# Shaping a minibinder against a tetratricopeptide repeat protein

The target is a tetratricopeptide repeat-containing protein from Roseobacteraceae, possibly a single domain of it: MIFDAATGKCVAPKDSRLDDDNRYDAVREFAYAGQYGDAIAALDAMSEQDSDRVLTYRGFLARKTGDVDAGMAYYRAALEKNPDNLLVRSYMGQALVEMGNLPAAREQLTEIRMRGGRTSWPEFALRSAIEQGGTFSY

The starting binder has 66 residues in three helices: SKQTEQYREALEVVKAEKEKAETTGKEPHLTMALLKLMEEFLEKYLRGEVTEADKDSEKIVKRIMQ

The predicted pose of the binder on its target:
Amino acid sequence: MIFDAATGKCVAPKDSRLDDDNRYDAVREFAYAGQYGDAIAALDAMSEQDSDRVLTYRGFLARKTGDVDAGMAYYRAALEKNPDNLLVRSYMGQALVEMGNLPAAREQLTEIRMRGGRTSWPEFALRSAIEQGGTFSY
Amino acid sequence: SKQTEQYREALEVVKAEKEKAETTGKEPHLTMALLKLMEEFLEKYLRGEVTEADKDSEKIVKRIMQ
């Protein structure tokens, strides 16, 4: 069920009152609430299925539910659609930190910065993950 | 602490992201609802005012940062 602000009611994900922007908002809100099944249902209901924004969250959800290889494949597919997608570079970099590949994660941080992402949320999130993963007593 | 400094930076970035979305009309990386939730939680945290009622917001903020 997705909240429809226009009516003040929750409706089915494919309800004709919703558009893909409404569904995409719901995907992000469910994902960050930890409601991964609901996020997947919202993604499945979107009319678009091969855009970079859809592929980004398929990668995010695959990774968060334990399939890191599928997550990385989706992230790479999202970057093929839009190499300037800063959010997916950030998520891919964060996954690389979790896998212990700090050099590749730093490459993604550099890419974000070069593509206009300085002071952006994607830059901050990846930089924070790199700092946590590479923390030394010093 | 490291978390406090990280959250202070996060708040500055969240405010900047909100302002960019408002002035450019471009879709933010996060929804405006999530940016507002983050701002409210981070301000409470930095003021030392977080309570048990804020635990769900803290979980959301941590997921957004990962």

The site on the target includes a mostly helical stretch from Asp25 to Tyr36 and another from Thr119 to Gln132, with Leu86, Leu87 and Gln94 also contributing. All structures and binding outcomes here come from computed predictions, not from measurements. Each variant makes replacements in the working design, the best binder so far, and is compared with it.

## 1. What does E9V+E17F+T31Y+Q66V do to the starting binder?

It is predicted to destabilize the complex severely. Binder Glu9 had a salt bridge to target Arg127, while Glu17 and Thr31 hydrogen-bonded to the target's Trp121 backbone and Glu29. The C-terminal Gln66 only grazed the target. Losing these polar anchors may explain the result, but the variant has no reliable pose to examine.

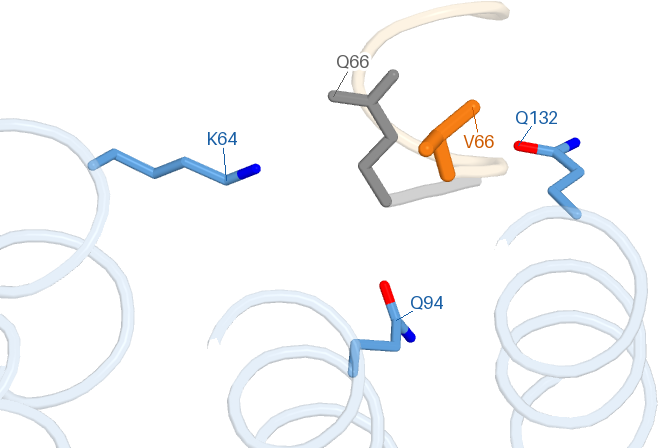
Q66V near target Lys64, Gln94 and Gln132, with the variant overlaid on the earlier pose (old side chain gray, new orange, target residues blue). These views use one predicted model apiece and draw its polar contacts as dashes; a bond that most other predictions lack is treated as absent in the text.

## 2. How does A10F+V13A fare in the first helix?

The modelled interaction gets weaker. Both new residues touch target Trp121 and Phe124, but binder Val14 and Met65 lose Trp121, and Arg63 stops packing against target Tyr32. The large ring may crowd its neighbours, or the shortened residue 13 may fill its space less well.

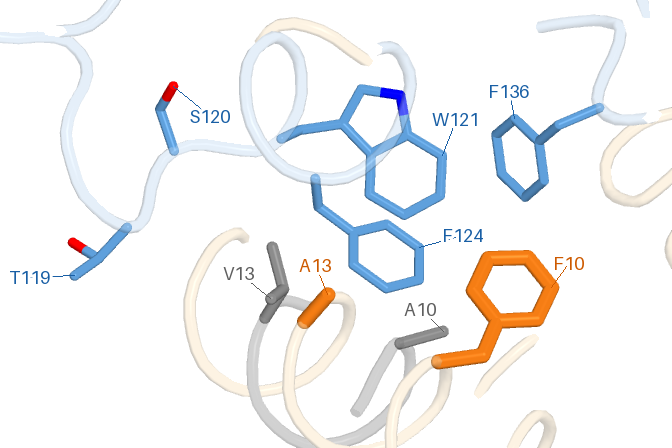
A10F+V13A beside target Trp121 and Phe124.

## 3. What follows from E27A+R63D?

This variant comes out ahead in the prediction and becomes the working design. In the binder's loop, Glu27 had a salt bridge to target Arg28 but sat near the like-charged Asp25. Ala27 removes that charge and takes over from binder Pro28 in making a backbone hydrogen bond to Arg28. In helix 3, Asp63 gives up arginine's hydrogen bonds to the backbone of target Tyr32 and Ala33. Relief of repulsion at 27 plausibly outweighs that loss, though neither replacement is tested alone.

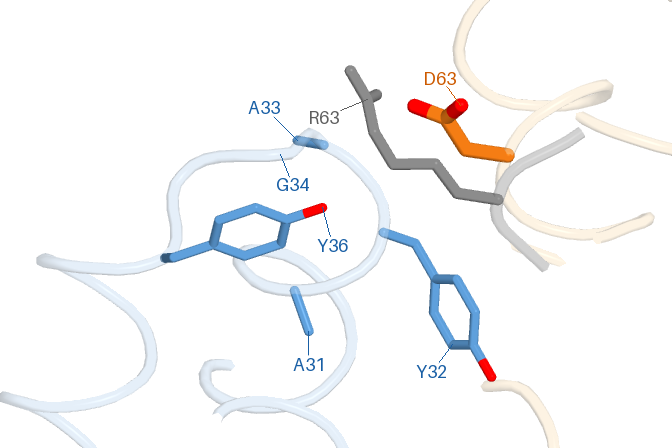
R63D beside target Tyr32, Ala33 and Gly34.

## 4. What is the effect of L30T+M38R?

Binding is predicted to be strongly impaired. The loop's Leu30 lay against both target Tyr32 and Trp121, whereas threonine only makes a backbone hydrogen bond to target Arg28. Arg38 in helix 2 still reaches Trp121 but brings a charge to a hydrophobic contact. Both changes probably suit these rings poorly.

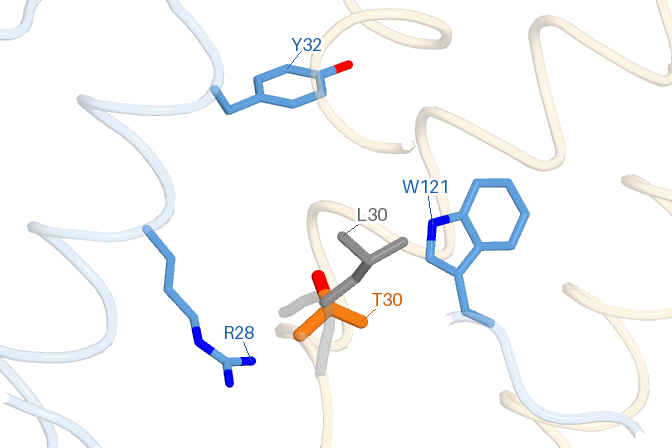
L30T with target Arg28, Tyr32 and Trp121.

## 5. Where does V14A+I64S leave the design?

It falls far behind in the prediction. Ala14 loses valine's contact with target Trp121, and Ser64 merely brushes that ring, where isoleucine packed against both it and target Tyr32. New hydrogen bonds from binder Gln6 and Gln66 apparently cannot repay the lost hydrophobic cover.

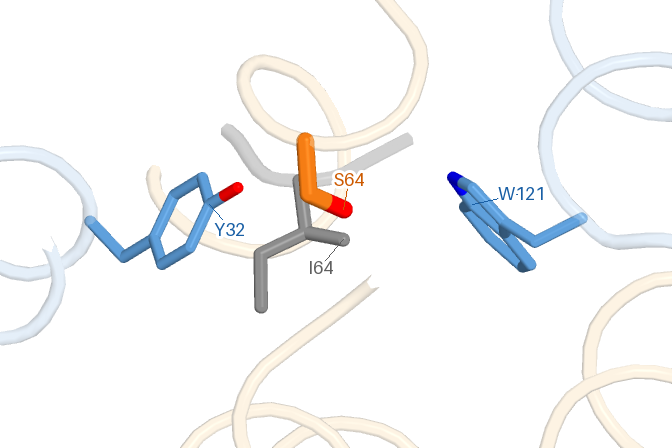
I64S with target Tyr32 and Trp121.

## 6. What happens with Q6K+I60A?

The pair is predicted to stabilize the complex and is carried forward. Binder Gln6 hardly reached the target. Lysine lies against target Phe124, hydrogen-bonds to Ser128 and forms a salt bridge with Glu131, despite the nearby positive Arg127. Ala60 gives up only a marginal contact, so Lys6 is the likelier, though unproven, source of the gain.

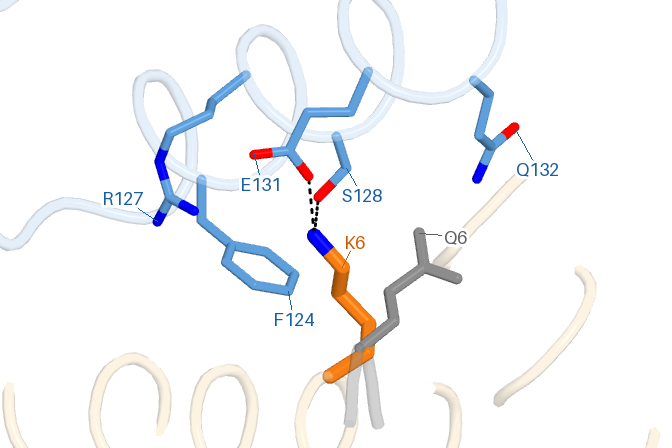
Q6K among target Phe124, Arg127, Ser128 and Glu131.

## 7. How does A33G+L34A+A60I+D63R compare?

The modelled interaction gets stronger, making this the new working design. Positions 60 and 63 return to their starting residues, and Arg63 again hydrogen-bonds to the backbone of target Tyr32 and Ala33. In helix 2, Gly33 stays marginal, while Ala34 keeps target Tyr32 but leaves Glu29. Binder Thr31 gains packing and a backbone hydrogen bond with Tyr32, perhaps because its smaller neighbours let it settle closer. The gain comes even though binder Lys6 loses its new contacts.

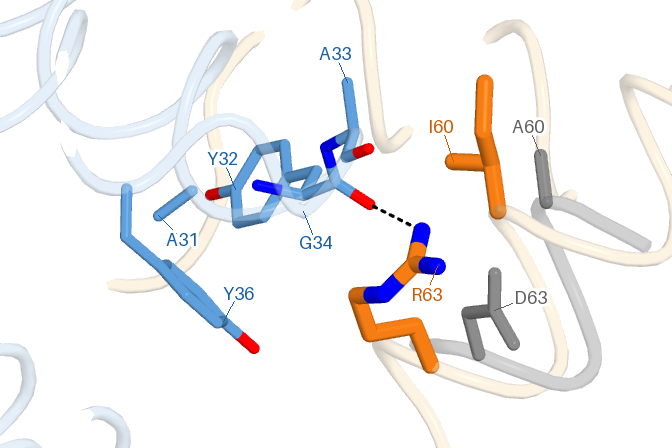
A60I+D63R near target Tyr32, Ala33 and Gly34.

## 8. What comes of K6T+E9R+V14Y+H29V?

Predicted binding is heavily impaired, and no dependable pose emerges. Binder Lys6 was marginal, but Val14 rested on target Trp121 and His29 on Pro122. Arg9 puts a positive charge where glutamate paired with target Arg127. Repulsion there and crowding by Tyr14 are both possible causes.

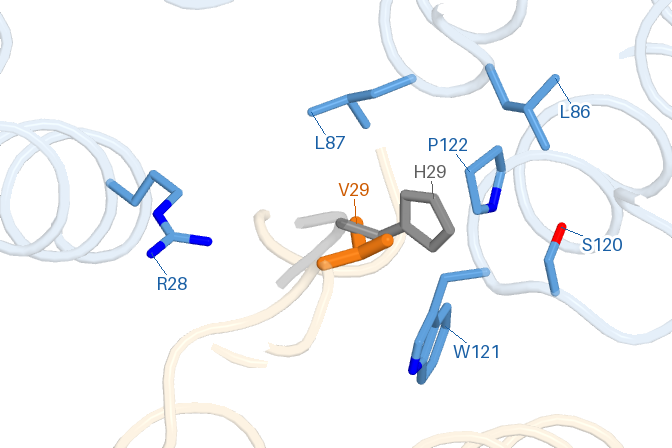
H29V near target Trp121 and Pro122.

## 9. What does V14T+H29F+L30Y+I64K bring?

The variant is predicted to destabilize the complex greatly. Phe29 adds contacts with target Leu86 and Leu87, and Tyr30 keeps both of leucine's aromatic partners. However, Thr14 trades packing on target Trp121 for a hydrogen bond, and binder Lys64 leaves that ring altogether. Thinner hydrophobic cover on Trp121 may outweigh the additions.

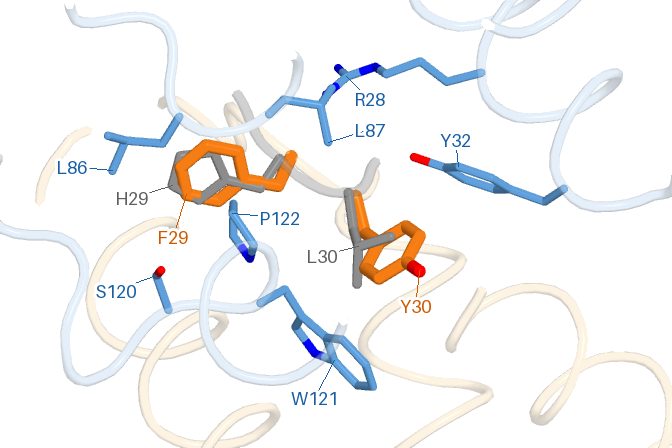
H29F+L30Y with target Tyr32, Leu86, Leu87, Trp121 and Pro122.

## 10. How does A10L+H29F+T31S+K44R perform?

It comes out well behind in the prediction. Leu10 and Phe29 both reach target Trp121, while binder Val14 and Met38 lose it, suggesting displacement. Ser31 preserves threonine's hydrogen bonds but, lacking the methyl group, loses its packing on target Asp25, Arg28, Glu29 and Tyr32. Binder position 44 stays off the interface.

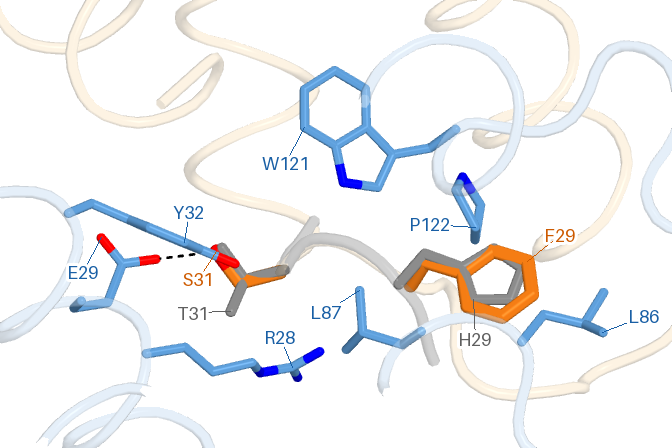
H29F+T31S with target Glu29, Tyr32, Leu86, Trp121 and Pro122.

## 11. What does A34V+M38N do in the second helix?

The modelled interaction weakens. Val34 touches target Tyr32 just as alanine did, but the short, polar Asn38 scarcely reaches target Trp121, and binder Met65 loses target Phe124. Binder Lys6 regains its polar contacts, apparently too little to offset the lost packing.

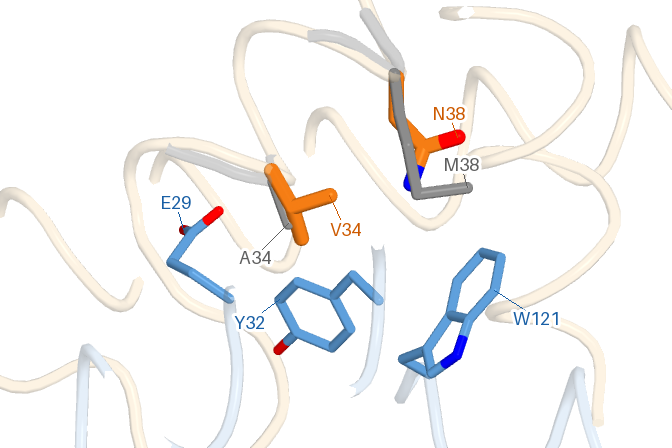
A34V+M38N with target Glu29, Tyr32 and Trp121.

## 12. What is the result of H29L+M38I?

Binding is predicted to suffer badly. Leu29 retains the contact with target Pro122 and adds a backbone hydrogen bond to Arg28, while Ile38 only grazes target Trp121. Isoleucine may lack methionine's reach, though the contacts do not fully explain so large a drop.

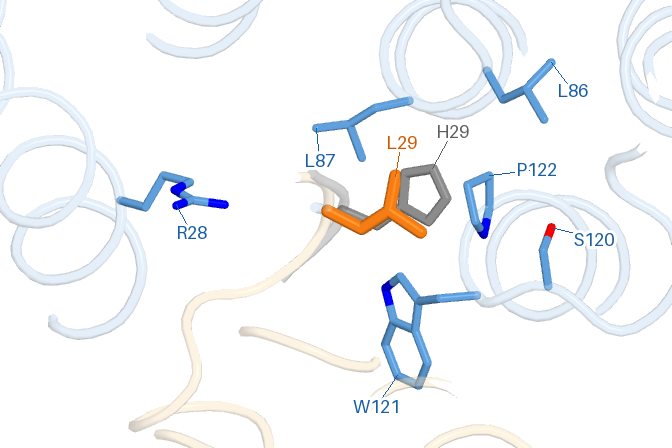
H29L with target Arg28, Trp121 and Pro122.

## 13. How does E9Q+A10V+K20N+M38A turn out?

A large destabilization of the complex is predicted. Neutral Gln9 stays on target Phe124 but loses the salt bridge to Arg127. Val10 reaches target Trp121, yet Ala38 and binder Val14 no longer do. Asn20 drops only a faint contact with target Thr119, so the lost charge pair and packing seem more important.

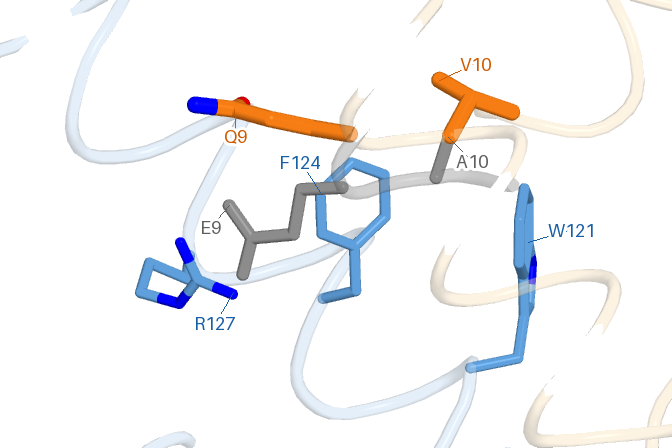
E9Q+A10V with target Trp121, Phe124 and Arg127.

## 14. What about A10F+V13Y+H29Y+T31G?

The modelled interaction gets much weaker. Phe10 stays on target Phe124, Tyr13 adds a hydrogen bond to target Arg127, and Tyr29 reaches target Trp121. Gly31, however, forfeits nearly everything threonine did. Binder Val14 also loses Trp121, as in every variant that enlarges residue 10, hinting that space there is tight.

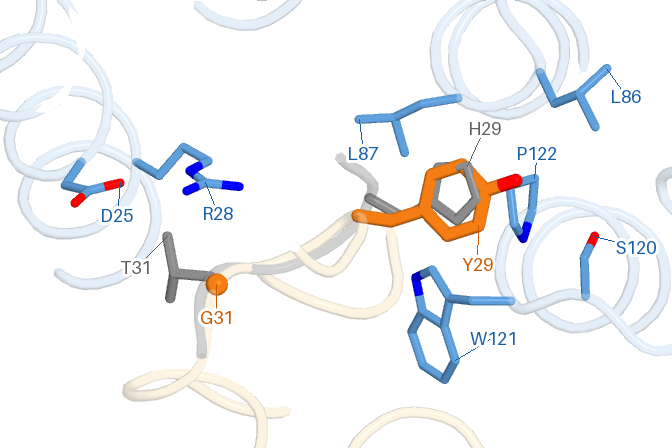
H29Y+T31G with target Asp25, Arg28, Trp121 and Pro122.

## 15. What changes with E9D+L30V?

This variant lands far behind in the prediction. Asp9 keeps the salt bridge to target Arg127, and Val30 still touches target Tyr32 and Trp121. Only binder Ala27's backbone hydrogen bond to target Arg28 disappears. The shorter side chains may fit less snugly, but the contacts explain little of the decline.

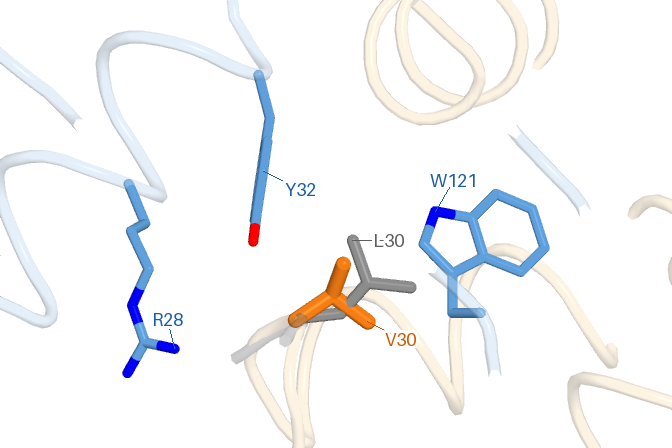
L30V with target Arg28, Tyr32 and Trp121.

## 16. What does L30V+I64M do?

It is predicted to impair binding sharply. Both residues retain target Tyr32 and Trp121, and Met64 adds a backbone hydrogen bond to the latter. Binder Arg63 stops packing on Tyr32, and Ala27 again loses its bond to target Arg28. The repeat casts suspicion on Val30, whose branching near the backbone may shift the loop.

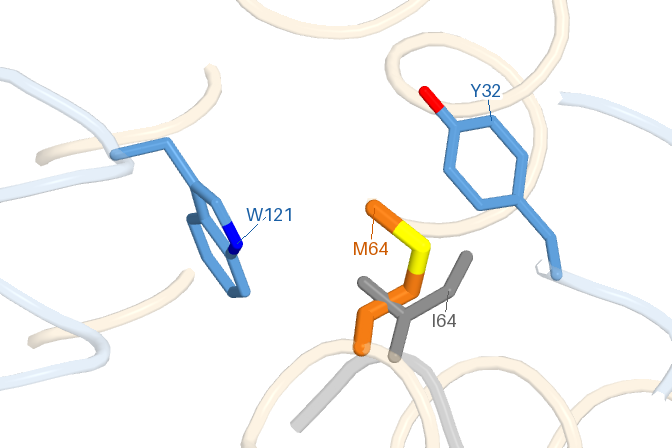
I64M with target Tyr32 and Trp121.

## 17. Where does K6N+L30I lead?

The modelled interaction becomes far weaker. Asn6 gains a hydrogen bond to target Ser128, but Ile30 holds only target Trp121 and loses Tyr32. Binder Ile64 slips off Trp121, and Ala27's hydrogen bond goes too. Since isoleucine and leucine are isomers, shape may matter here as much as hydrophobicity.

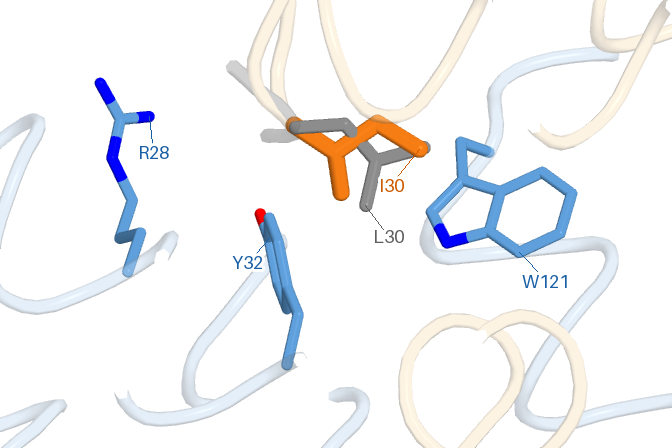
L30I with target Arg28, Tyr32 and Trp121.

## Which design ranks highest?

Variant 7 is the best overall, with a confidently modelled interface and far better predicted binding than the start. Its net replacements are Q6K+E27A+A33G+L34A.

Its sequence is: SKQTEKYREALEVVKAEKEKAETTGKAPHLTMGALKLMEEFLEKYLRGEVTEADKDSEKIVKRIMQ

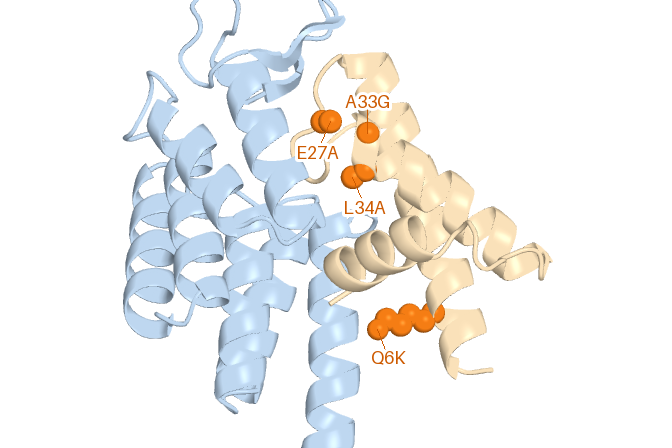
The final complex, with the target pale blue, the binder pale orange and side chains that differ from the start as orange spheres.

## What does this target want from a binder?

Above all, the predictions favor close hydrophobic packing on target Trp121, Tyr32 and Phe124. Binder Leu30 and Ile64 span Tyr32 and Trp121, Val13 and Met65 span Trp121 and Phe124, and Val14 and Met38 complete the cover on Trp121. Small alanines fit at binder positions 10 and 34, and His29 rests on target Pro122.

Around this core, the predictions favor Glu9 paired with target Arg127, Thr31 bonded to target Glu29 and Tyr32, and Glu17 and Arg63 bonded to the target's backbone. They also favor an uncharged residue 27 near target Asp25.

They disfavor extra bulk at binder position 10, short or polar residues at 14, 38 and 64, and every alternative tried for His29, Leu30 and Thr31, even when it adds contacts. Because replacements always came in combination, these preferences for individual positions remain inferences.